# Antibody Fv variants against a DUF424 domain-containing protein

## The starting design

The target is a DUF424 domain-containing protein from Euryarchaeota. All structures and binding effects described here are computed, not measured.

Target sequence: MEEMRDTMYLKVHRIRGEVMVAVCDSELLGKTFDEGALSLTVEEAFFGEEVATVREVAEALAGASIANMVGEKAVACGIETKCIDGRNILKIDGVPTAQMVRM

Starting Fv: VH: QVQLQESGAGLVKPSETLSLTCGVAGGFIEFGRSSWIRQPPGKGLEWIGEIALFGLITYNPSLKSRVTISVDTSKSQFSLKLSSVTAADTAVYYCARTSEERPEKRYFAYWGQGTLVTVSS VL: DIQMTQSPSILSASVGDRVTITCRASQSISNNLAWYQQKPGKAPTLVIYDASSLQSGVPSRFSGTESGTEFTLTISSLQPDDFATYYCQQYYSHPLTFGQGTKLEIK

Backbone model:
């Protein structure tokens, strides 16, 4: 039961016929991370509150033309699905984040 | 094609916060990189900061302590707040965007008309 | 920070002249350089990107070249519409930086 609370949020946006996927580790929603000149806010409006399994995240990332992944679990899904590679990961205040654009 | 328009108050008192909004038409704010750039009267251009895809913001380190950039995708707008302003912050403020075809290349294909913000008592 | 140094600061020239404006980067930036033209009271407009690629709609008399960290904007035969201030900008790394500008004036 408590294992399920350490999950990811997934939101799929469809804009101009493109599929845009936002994924974050569940504990990061609503937080802001700052390091040097970089700032990232994990906005509820963009990442949502809908919990998803690793399989659901992987399927969404595979179909995405644009993706944003924030957190260890979210980024790991991106690597596993070959959506991104390790060279494209940025860390902000210890939080890994990555973006993918296939358009 | 893509059209940008700055809006906000043109006069701000010292020590207060400068606040501007840029509306984006003819393009999608999510697909490019958007920046604020300023130009003091008779002087050159200074990059203030950028919103990359989906909320990653990079600031000019010289301004980081006073600047906040934000985005509202539902309104196709992005915004600038610059706190604790002085006369040195008087400038024409531009919003600008990269090419949607090459968003990783951070040259500015689209510019707003600019808006003069004067900091004066 | 990558410093961009333009020369000259002011250039006086006549219609028909071939003019050259130089921009030097404080370190290697590959071809990550753009040139902008700005007329008084107006926003900058993109002229050249990737050091040498001409933006759509820009007259072919404009060209850009690079050699190491030195970048050059050339106008082969100056027209009245070309009197403006020109800026270079690097986009190799943040913060994005501009040269201080070159004002091209009628002689």
């Amino acid at each position: 039961m408590e294992e399920m609370r350490d999950t990811m949020y997934l939101k799929v946006h469809r804009i101009r016929g493109e599929v845009m996927v936002a994924v974050c580790d569940s504990e990061l929603l609503g937080k802001t991370f700052d390091e040097g000149a970089l700032s990232l806010t994990v906005e509820e409006a963009f990442f949502g509150e809908e919990v998803a399994t690793v399989r659901e995240v992987a399927e969404a990332l595979a179909g995405a033309s644009i993706a944003n992944m924030v957190g260890e679990k979210a980024v790991a899904c991106g690597i596993e699905t070959k959506c991104i590679d390790g060279r494209n990961i940025l860390k902000i205040d210890g939080v890994p984040t990555a973006q993918m654009v296939r358009m | 094609q893509v059209q940008l328009q700055e809006s906000g108050a043109g006069l701000v008192k010292p020590s207060e916060t400068l606040s501007l909004t840029c509306g984006v038409a003819g393009g999608f704010i999510e697909f490019g990189r958007s920046s604020w750039i300023r130009q003091p009267p008779g002087k050159g251009l200074e990059w203030i900061g950028e919103i990359a895809l989906f909320g990653l913001i990079t600031y000019n380190p010289s301004l980081k302590s006073r600047v906040t950039i934000s985005v509202d995708t539902s309104k196709s707008q992005f915004s600038l707040k610059l706190s604790s302003v002085t006369a040195a912050d008087t400038a024409v403020y531009y919003c600008a965007r990269t090419s949607e075809e090459r968003p990783e290349k951070r040259y500015f294909a689209y510019w707003g008309q600019g808006t003069l913000v004067t900091v004066s008592s | 920070d990558i410093q961009m140094t333009q020369s000259p600061s002011i250039l006086s020239a006549s219609v028909g002249d071939r003019v050259t404006i130089t921009c030097r980067a404080s370190q290697s930036i590959s071809n990550n350089l753009a040139w902008y033209q700005q007329k008084p009271g107006k926003a900058p407009t993109l002229v050249i990107y990737d050091a040498s690629s001409l933006q759509s709609g820009v007259p072919s008399r404009f060209s850009g070249t690079e050699s190491g960290t030195e970048f050059t904007l050339t106008i082969s035969s100056l027209q009245p519409d070309d009197f403006a201030t020109y800026y270079c900008q690097q986009y190799y790394s943040h913060p994005l930086t501009f040269g201080q500008g070159t004002k091209l004036e009628i002689k």

Numbering is sequential along each chain, not by an antibody scheme.

Heavy-chain CDR-H2 lies along a target strand, with I57 and Y59 making backbone hydrogen bonds to target S39 and A37. Heavy-chain F54 sits among target M20, F46, I66 and N68. CDR-H1 covers the surface around target I15, and heavy-chain E100 in CDR-H3 forms a salt bridge with target R16.

## CDR-H1 and target I15

The first variant is heavy-chain E30Y/F31L. E30 lies against target I15 and M20, and F31 against target E18, M20, I66 and M103. After these substitutions, the binder is predicted to bind about as before, so the parent sequence, the best design so far, stays. Y30 reaches target F46 and hydrogen-bonds to E43, while L31 meets target I15, M20 and I66. Gains and losses may cancel.

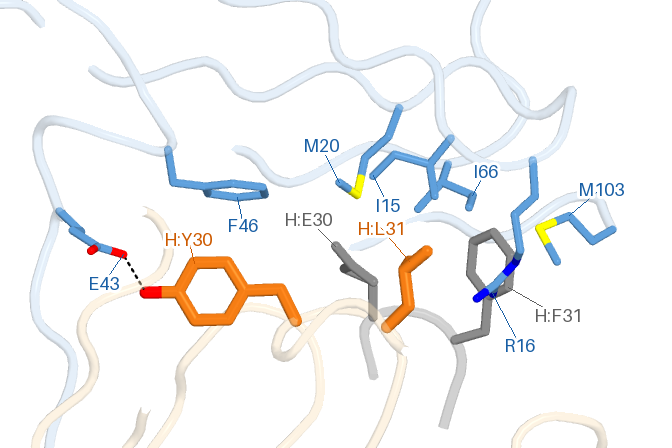
Heavy-chain E30Y/F31L, with old side chains gray, new ones orange, and target residues including I15, E43 and F46 blue. Throughout, dashed lines are the polar contacts of just the one model drawn; only those that persist from model to model count as bonds in the text.

## The CDR-H2 tip and CDR-H3

Heavy-chain F54L/E104D shrinks the residue facing target F46 and shortens a glutamate with no steady contact. The prediction: a better binder, which becomes the parent sequence. L54 adds target A22 and a backbone hydrogen bond to target N68, and D104 reaches target V101. Either substitution could be responsible.

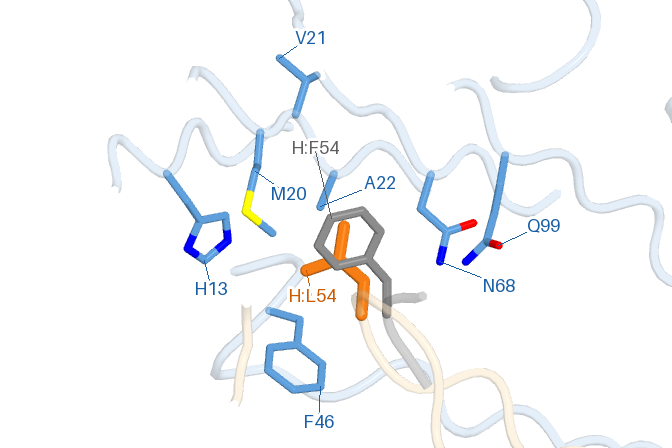
Heavy-chain F54L with target M20, A22, F46 and N68.

Heavy-chain P103M/D104I replaces residues touching target M103 and V101, respectively. What this does in the model is sharply reduce binding. The methionine meets target I66 and V101, but the isoleucine finds no steady partner. Losing a rigid proline and a turn-friendly aspartate may unsettle the loop.

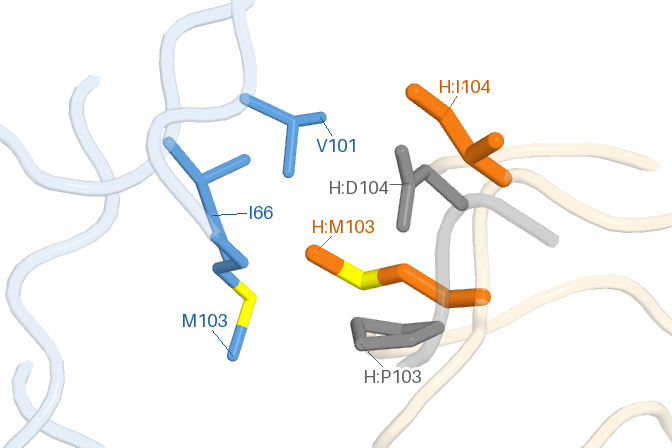
Heavy-chain P103M/D104I with target I66, V101 and M103.

Heavy-chain L54H/Y59F changes the leucine among target M20, A22, F46 and N68 and the tyrosine paired with target A37. The predicted outcome is essentially unchanged affinity, and the parent sequence stays. H54 keeps target F46 and hydrogen-bonds to N68, perhaps offsetting lost nonpolar contact. F59 retains the backbone bond, which needs no hydroxyl.

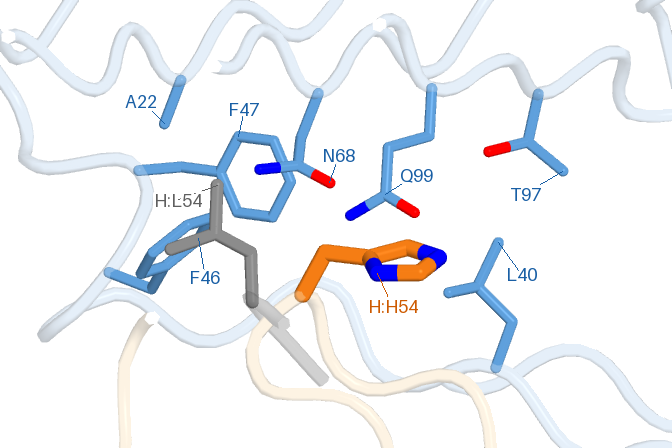
Heavy-chain L54H with target F46 and N68.

Heavy-chain L53A/L54F restores the ring at 54 and trims L53, which touches target I66 and bonds through its backbone to target Q99. After this pair, the binder is expected to bind far more tightly, and the variant becomes the parent sequence. F54 nestles against target L40, F46 and N68. Heavy-chain G55 gains a backbone bond with target T41, and heavy-chain R33 a hydrogen bond to target Q99. The small alanine may let the loop settle, though its effect is not isolated.

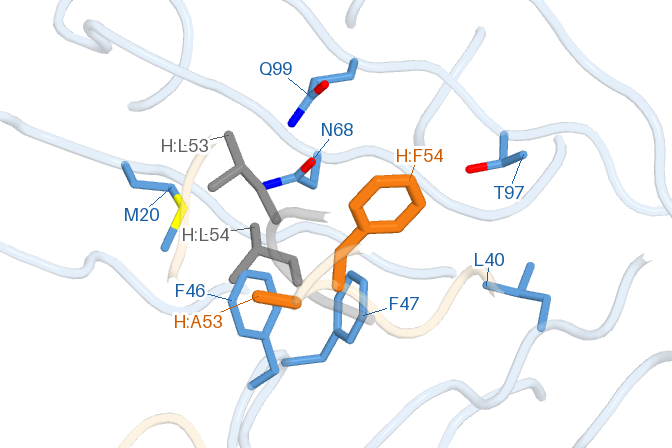
Heavy-chain L53A/L54F with target L40, F46, N68 and Q99.

## CDR-H1 and target I15 to M20

Heavy-chain F28S/E30G removes a ring touching target I15, R16 and E18 and a glutamate touching target I15 and M20. The computed result: a worse binder. S28 still meets target I15, but G30 only grazes target M20. Glycine may cost both contact and loop stiffness.

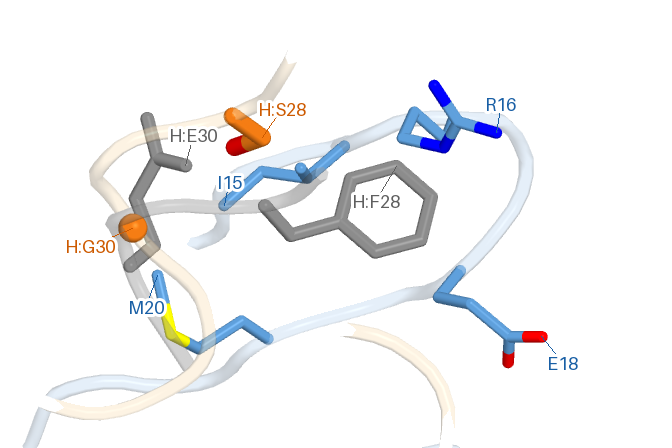
Heavy-chain F28S/E30G with target I15, R16, E18 and M20.

Heavy-chain F28S/F31L removes the same ring along with the one spanning target E18, M20, I66 and M103. What this pair does is boost predicted binding, making it the parent sequence. CDR-H1 touches less, with L31 resting on target I15 alone. However, heavy-chain E100 regains its salt bridge, and heavy-chain P103 and D104 gain target M103 and V101. A slimmer CDR-H1 may let CDR-H3 approach. Since the previous variant shares F28S, the accompanying substitution evidently matters.

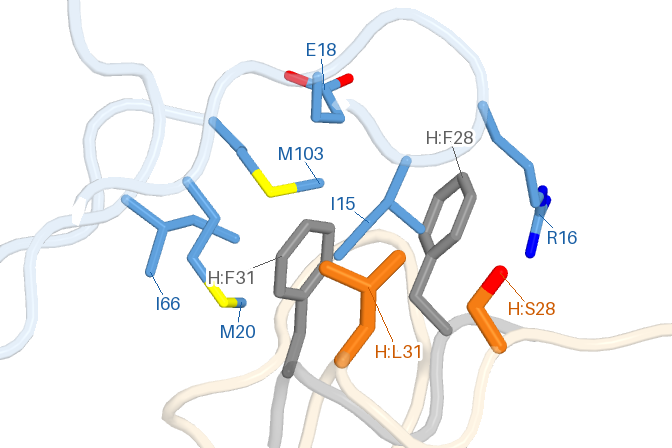
Heavy-chain F28S/F31L with target I15, R16, M20 and I66.

## The CDR-H2 strand pairing and neighboring CDR-H1

Heavy-chain L31I/G55I alters the leucine on target I15 and the glycine bonded to target T41. After these substitutions, the modelled binder binds more loosely. I31 broadens its contacts, while I55 keeps the backbone bond and takes target L40, F47 and N68 away from heavy-chain F54. The two neighbors probably compete for one pocket.

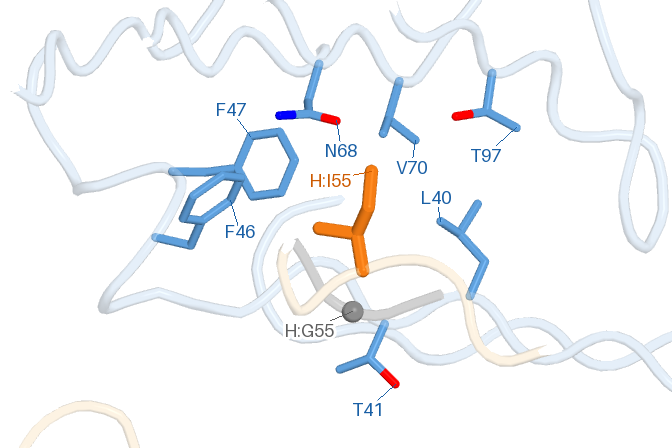
Heavy-chain G55I with target L40, T41, F47 and N68.

Heavy-chain A53F/I57K changes the alanine beside target F46 and the isoleucine paired with target S39. The predicted outcome is a large loss of affinity. F53 adds target H13 and M20, and K57 keeps the backbone bond, so the contacts do not explain it. Crowding at 53 or a poorer strand-forming residue at 57 could contribute.

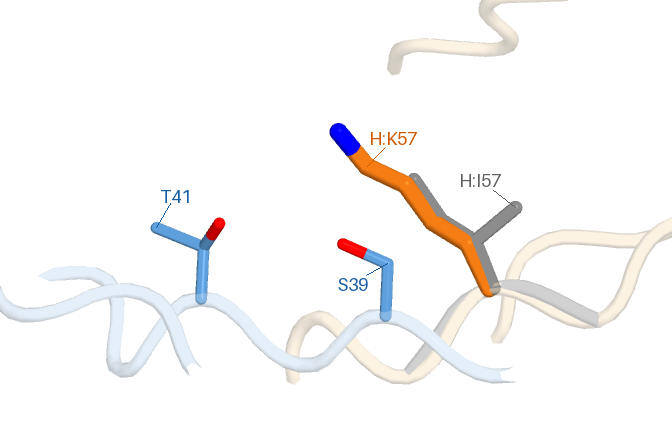
Heavy-chain I57K with target S39 and T41.

Heavy-chain F54M/Y59S replaces the ring among target L40, F46, F47 and N68 and the tyrosine paired with target A37. The prediction: a worse binder. Both positions keep their partners, although heavy-chain K64 loses target A37. Flexible methionine may fill the pocket less snugly, or serine may support the strand less well.

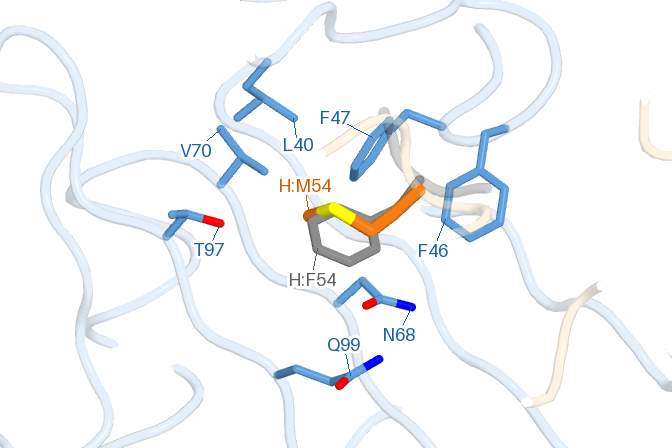
Heavy-chain F54M with target L40, F46, F47 and N68.

Heavy-chain E30W/G55Y puts aromatics in place of the glutamate on target I15 and the glycine paired with target T41. What this does is greatly reduce predicted binding. W30 adds target H13 and F46. Y55 enters the pocket and hydrogen-bonds to target N68, while heavy-chain F54 loses target L40 and F47. As with G55I, displacement of F54 is a plausible cause.

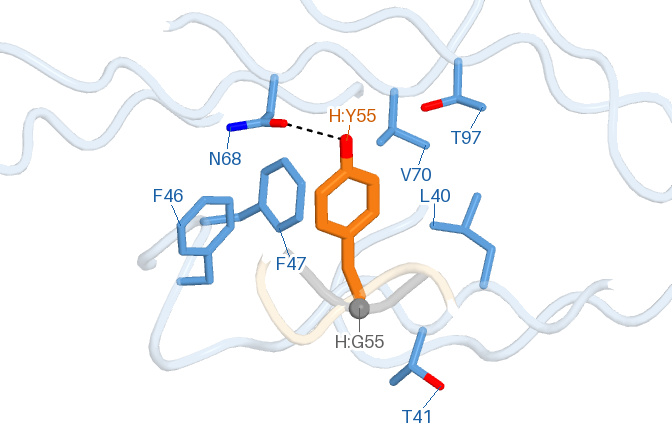
Heavy-chain G55Y with target L40, F46, F47 and N68.

## The flanks near target R16 and L40

Heavy-chain G27Q/S28F changes a glycine that brushes target R16 and a serine that brushes target I15 and R16. For this pair, predicted affinity is about the same, and the parent sequence stays. Q27 has no steady partner. F28 lies against target I15 and R16, but CDR-H3 gives up contacts with target V101 and M103, suggesting an even trade between loops.

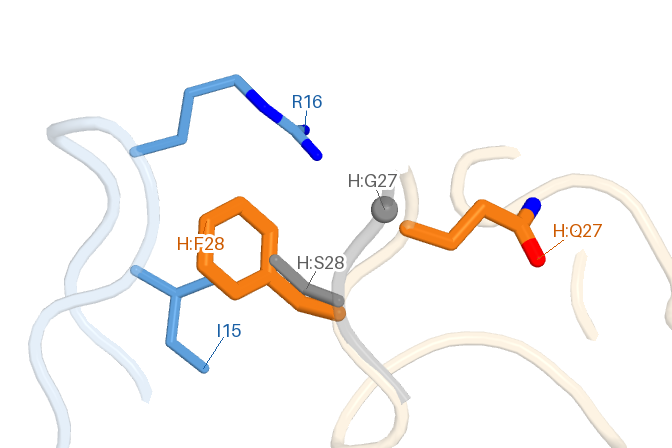
Heavy-chain G27Q/S28F with target I15 and R16.

Heavy-chain L31Q/E101D changes the leucine on target I15 and a glutamate in glancing contact with target M103. After these substitutions, the binder is expected to bind far more loosely. Q31 meets target I15 and I66, but the heavy-chain E100 salt bridge disappears, along with CDR-H3 contacts to target V101 and M103. A polar amide on a nonpolar patch, a shifted CDR-H3, or both may be responsible.

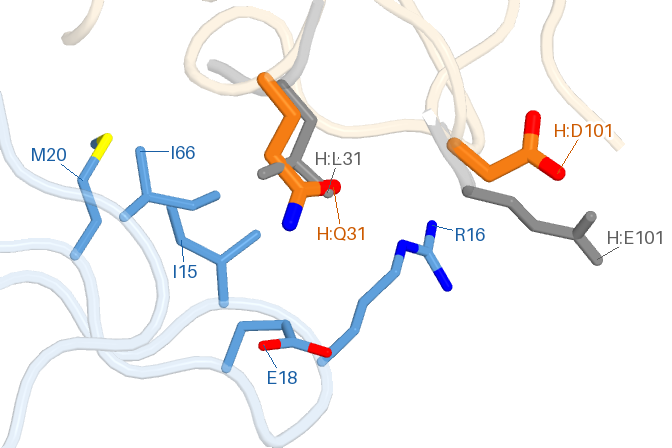
Heavy-chain L31Q/E101D with target I15, R16 and I66.

Heavy-chain S28W/L56H replaces the serine near target I15 and R16 and the leucine against target L40. The computed result: a far worse binder. The model cannot place this variant reliably, so its contacts are unknown. Histidine may suit the nonpolar surface poorly, or tryptophan may be too bulky.

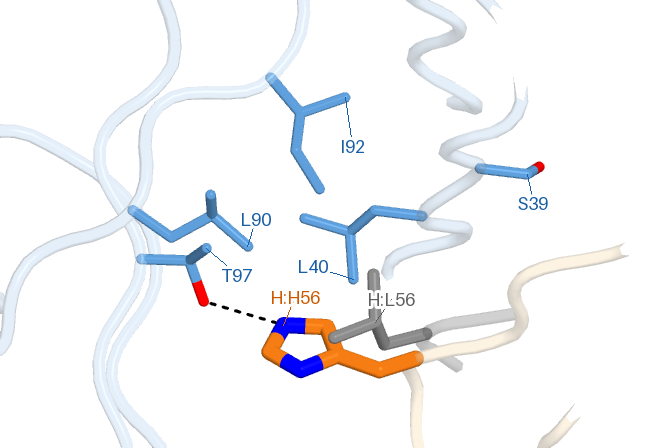
Heavy-chain L56H with target L40, L90 and I92.

Heavy-chain L56F/E100W changes that same leucine and the glutamate bridging to target R16. What this pair does is sharply reduce predicted binding, again with no dependable bound structure. Tryptophan cannot form the salt bridge, and phenylalanine may fit poorly at 56, but neither effect is isolated.

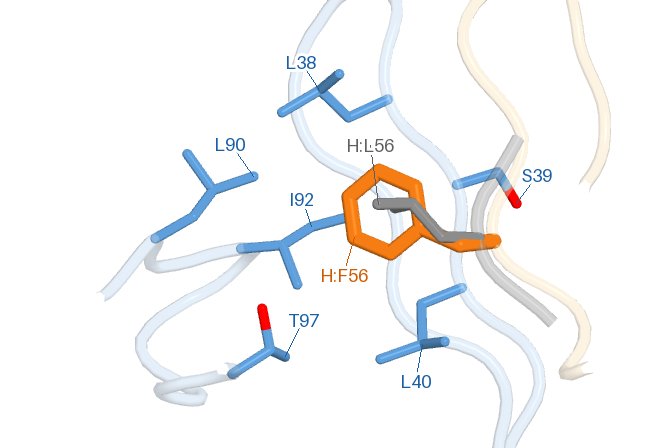
Heavy-chain L56F with target L38, L40, L90 and I92.

## The whole interface

The best design carries heavy-chain F28S/F31L/L53A/E104D, with the light-chain sequence unchanged. It is predicted to bind far better than the start, and its interface is modelled with confidence.

Final Fv: VH: QVQLQESGAGLVKPSETLSLTCGVAGGSIELGRSSWIRQPPGKGLEWIGEIAAFGLITYNPSLKSRVTISVDTSKSQFSLKLSSVTAADTAVYYCARTSEERPDKRYFAYWGQGTLVTVSS VL: DIQMTQSPSILSASVGDRVTITCRASQSISNNLAWYQQKPGKAPTLVIYDASSLQSGVPSRFSGTESGTEFTLTISSLQPDDFATYYCQQYYSHPLTFGQGTKLEIK

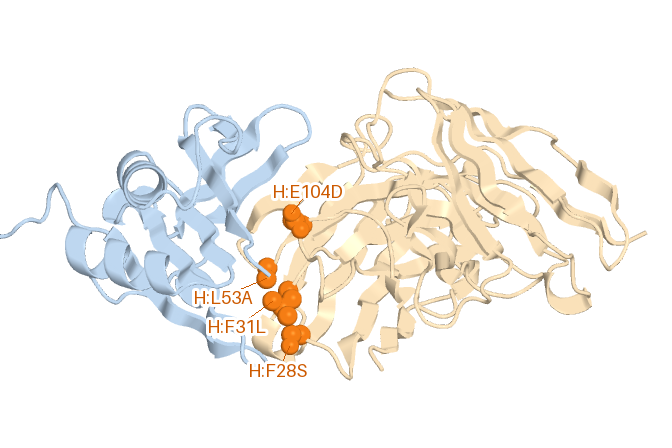
The final complex, with the target pale blue, the binder pale orange, and side chains that differ from the start as orange spheres.

The predictions favor a binder whose heavy-chain 55, 57 and 59 pair through the backbone with target T41, S39 and A37, and whose F54 fills the pocket of target L40, F46, F47 and N68. That ring fares best between a small alanine at 53 and glycine at 55, with L56 against target L40 and R33 bonded to target Q99.

On the flanks, they favor heavy-chain E30 and a modest, nonpolar L31 against target I15, an acidic E100 opposite target R16, and heavy-chain P103 and D104 beside target V101. Heavy-chain 28 accepts serine or phenylalanine.

Within the heavy chain, the predictions argue against bulk at 53 or 55, glycine at 30, a polar residue at 31, and replacing L56, I57, E100 or P103. Each caution rests on paired substitutions, so individual effects remain inferences.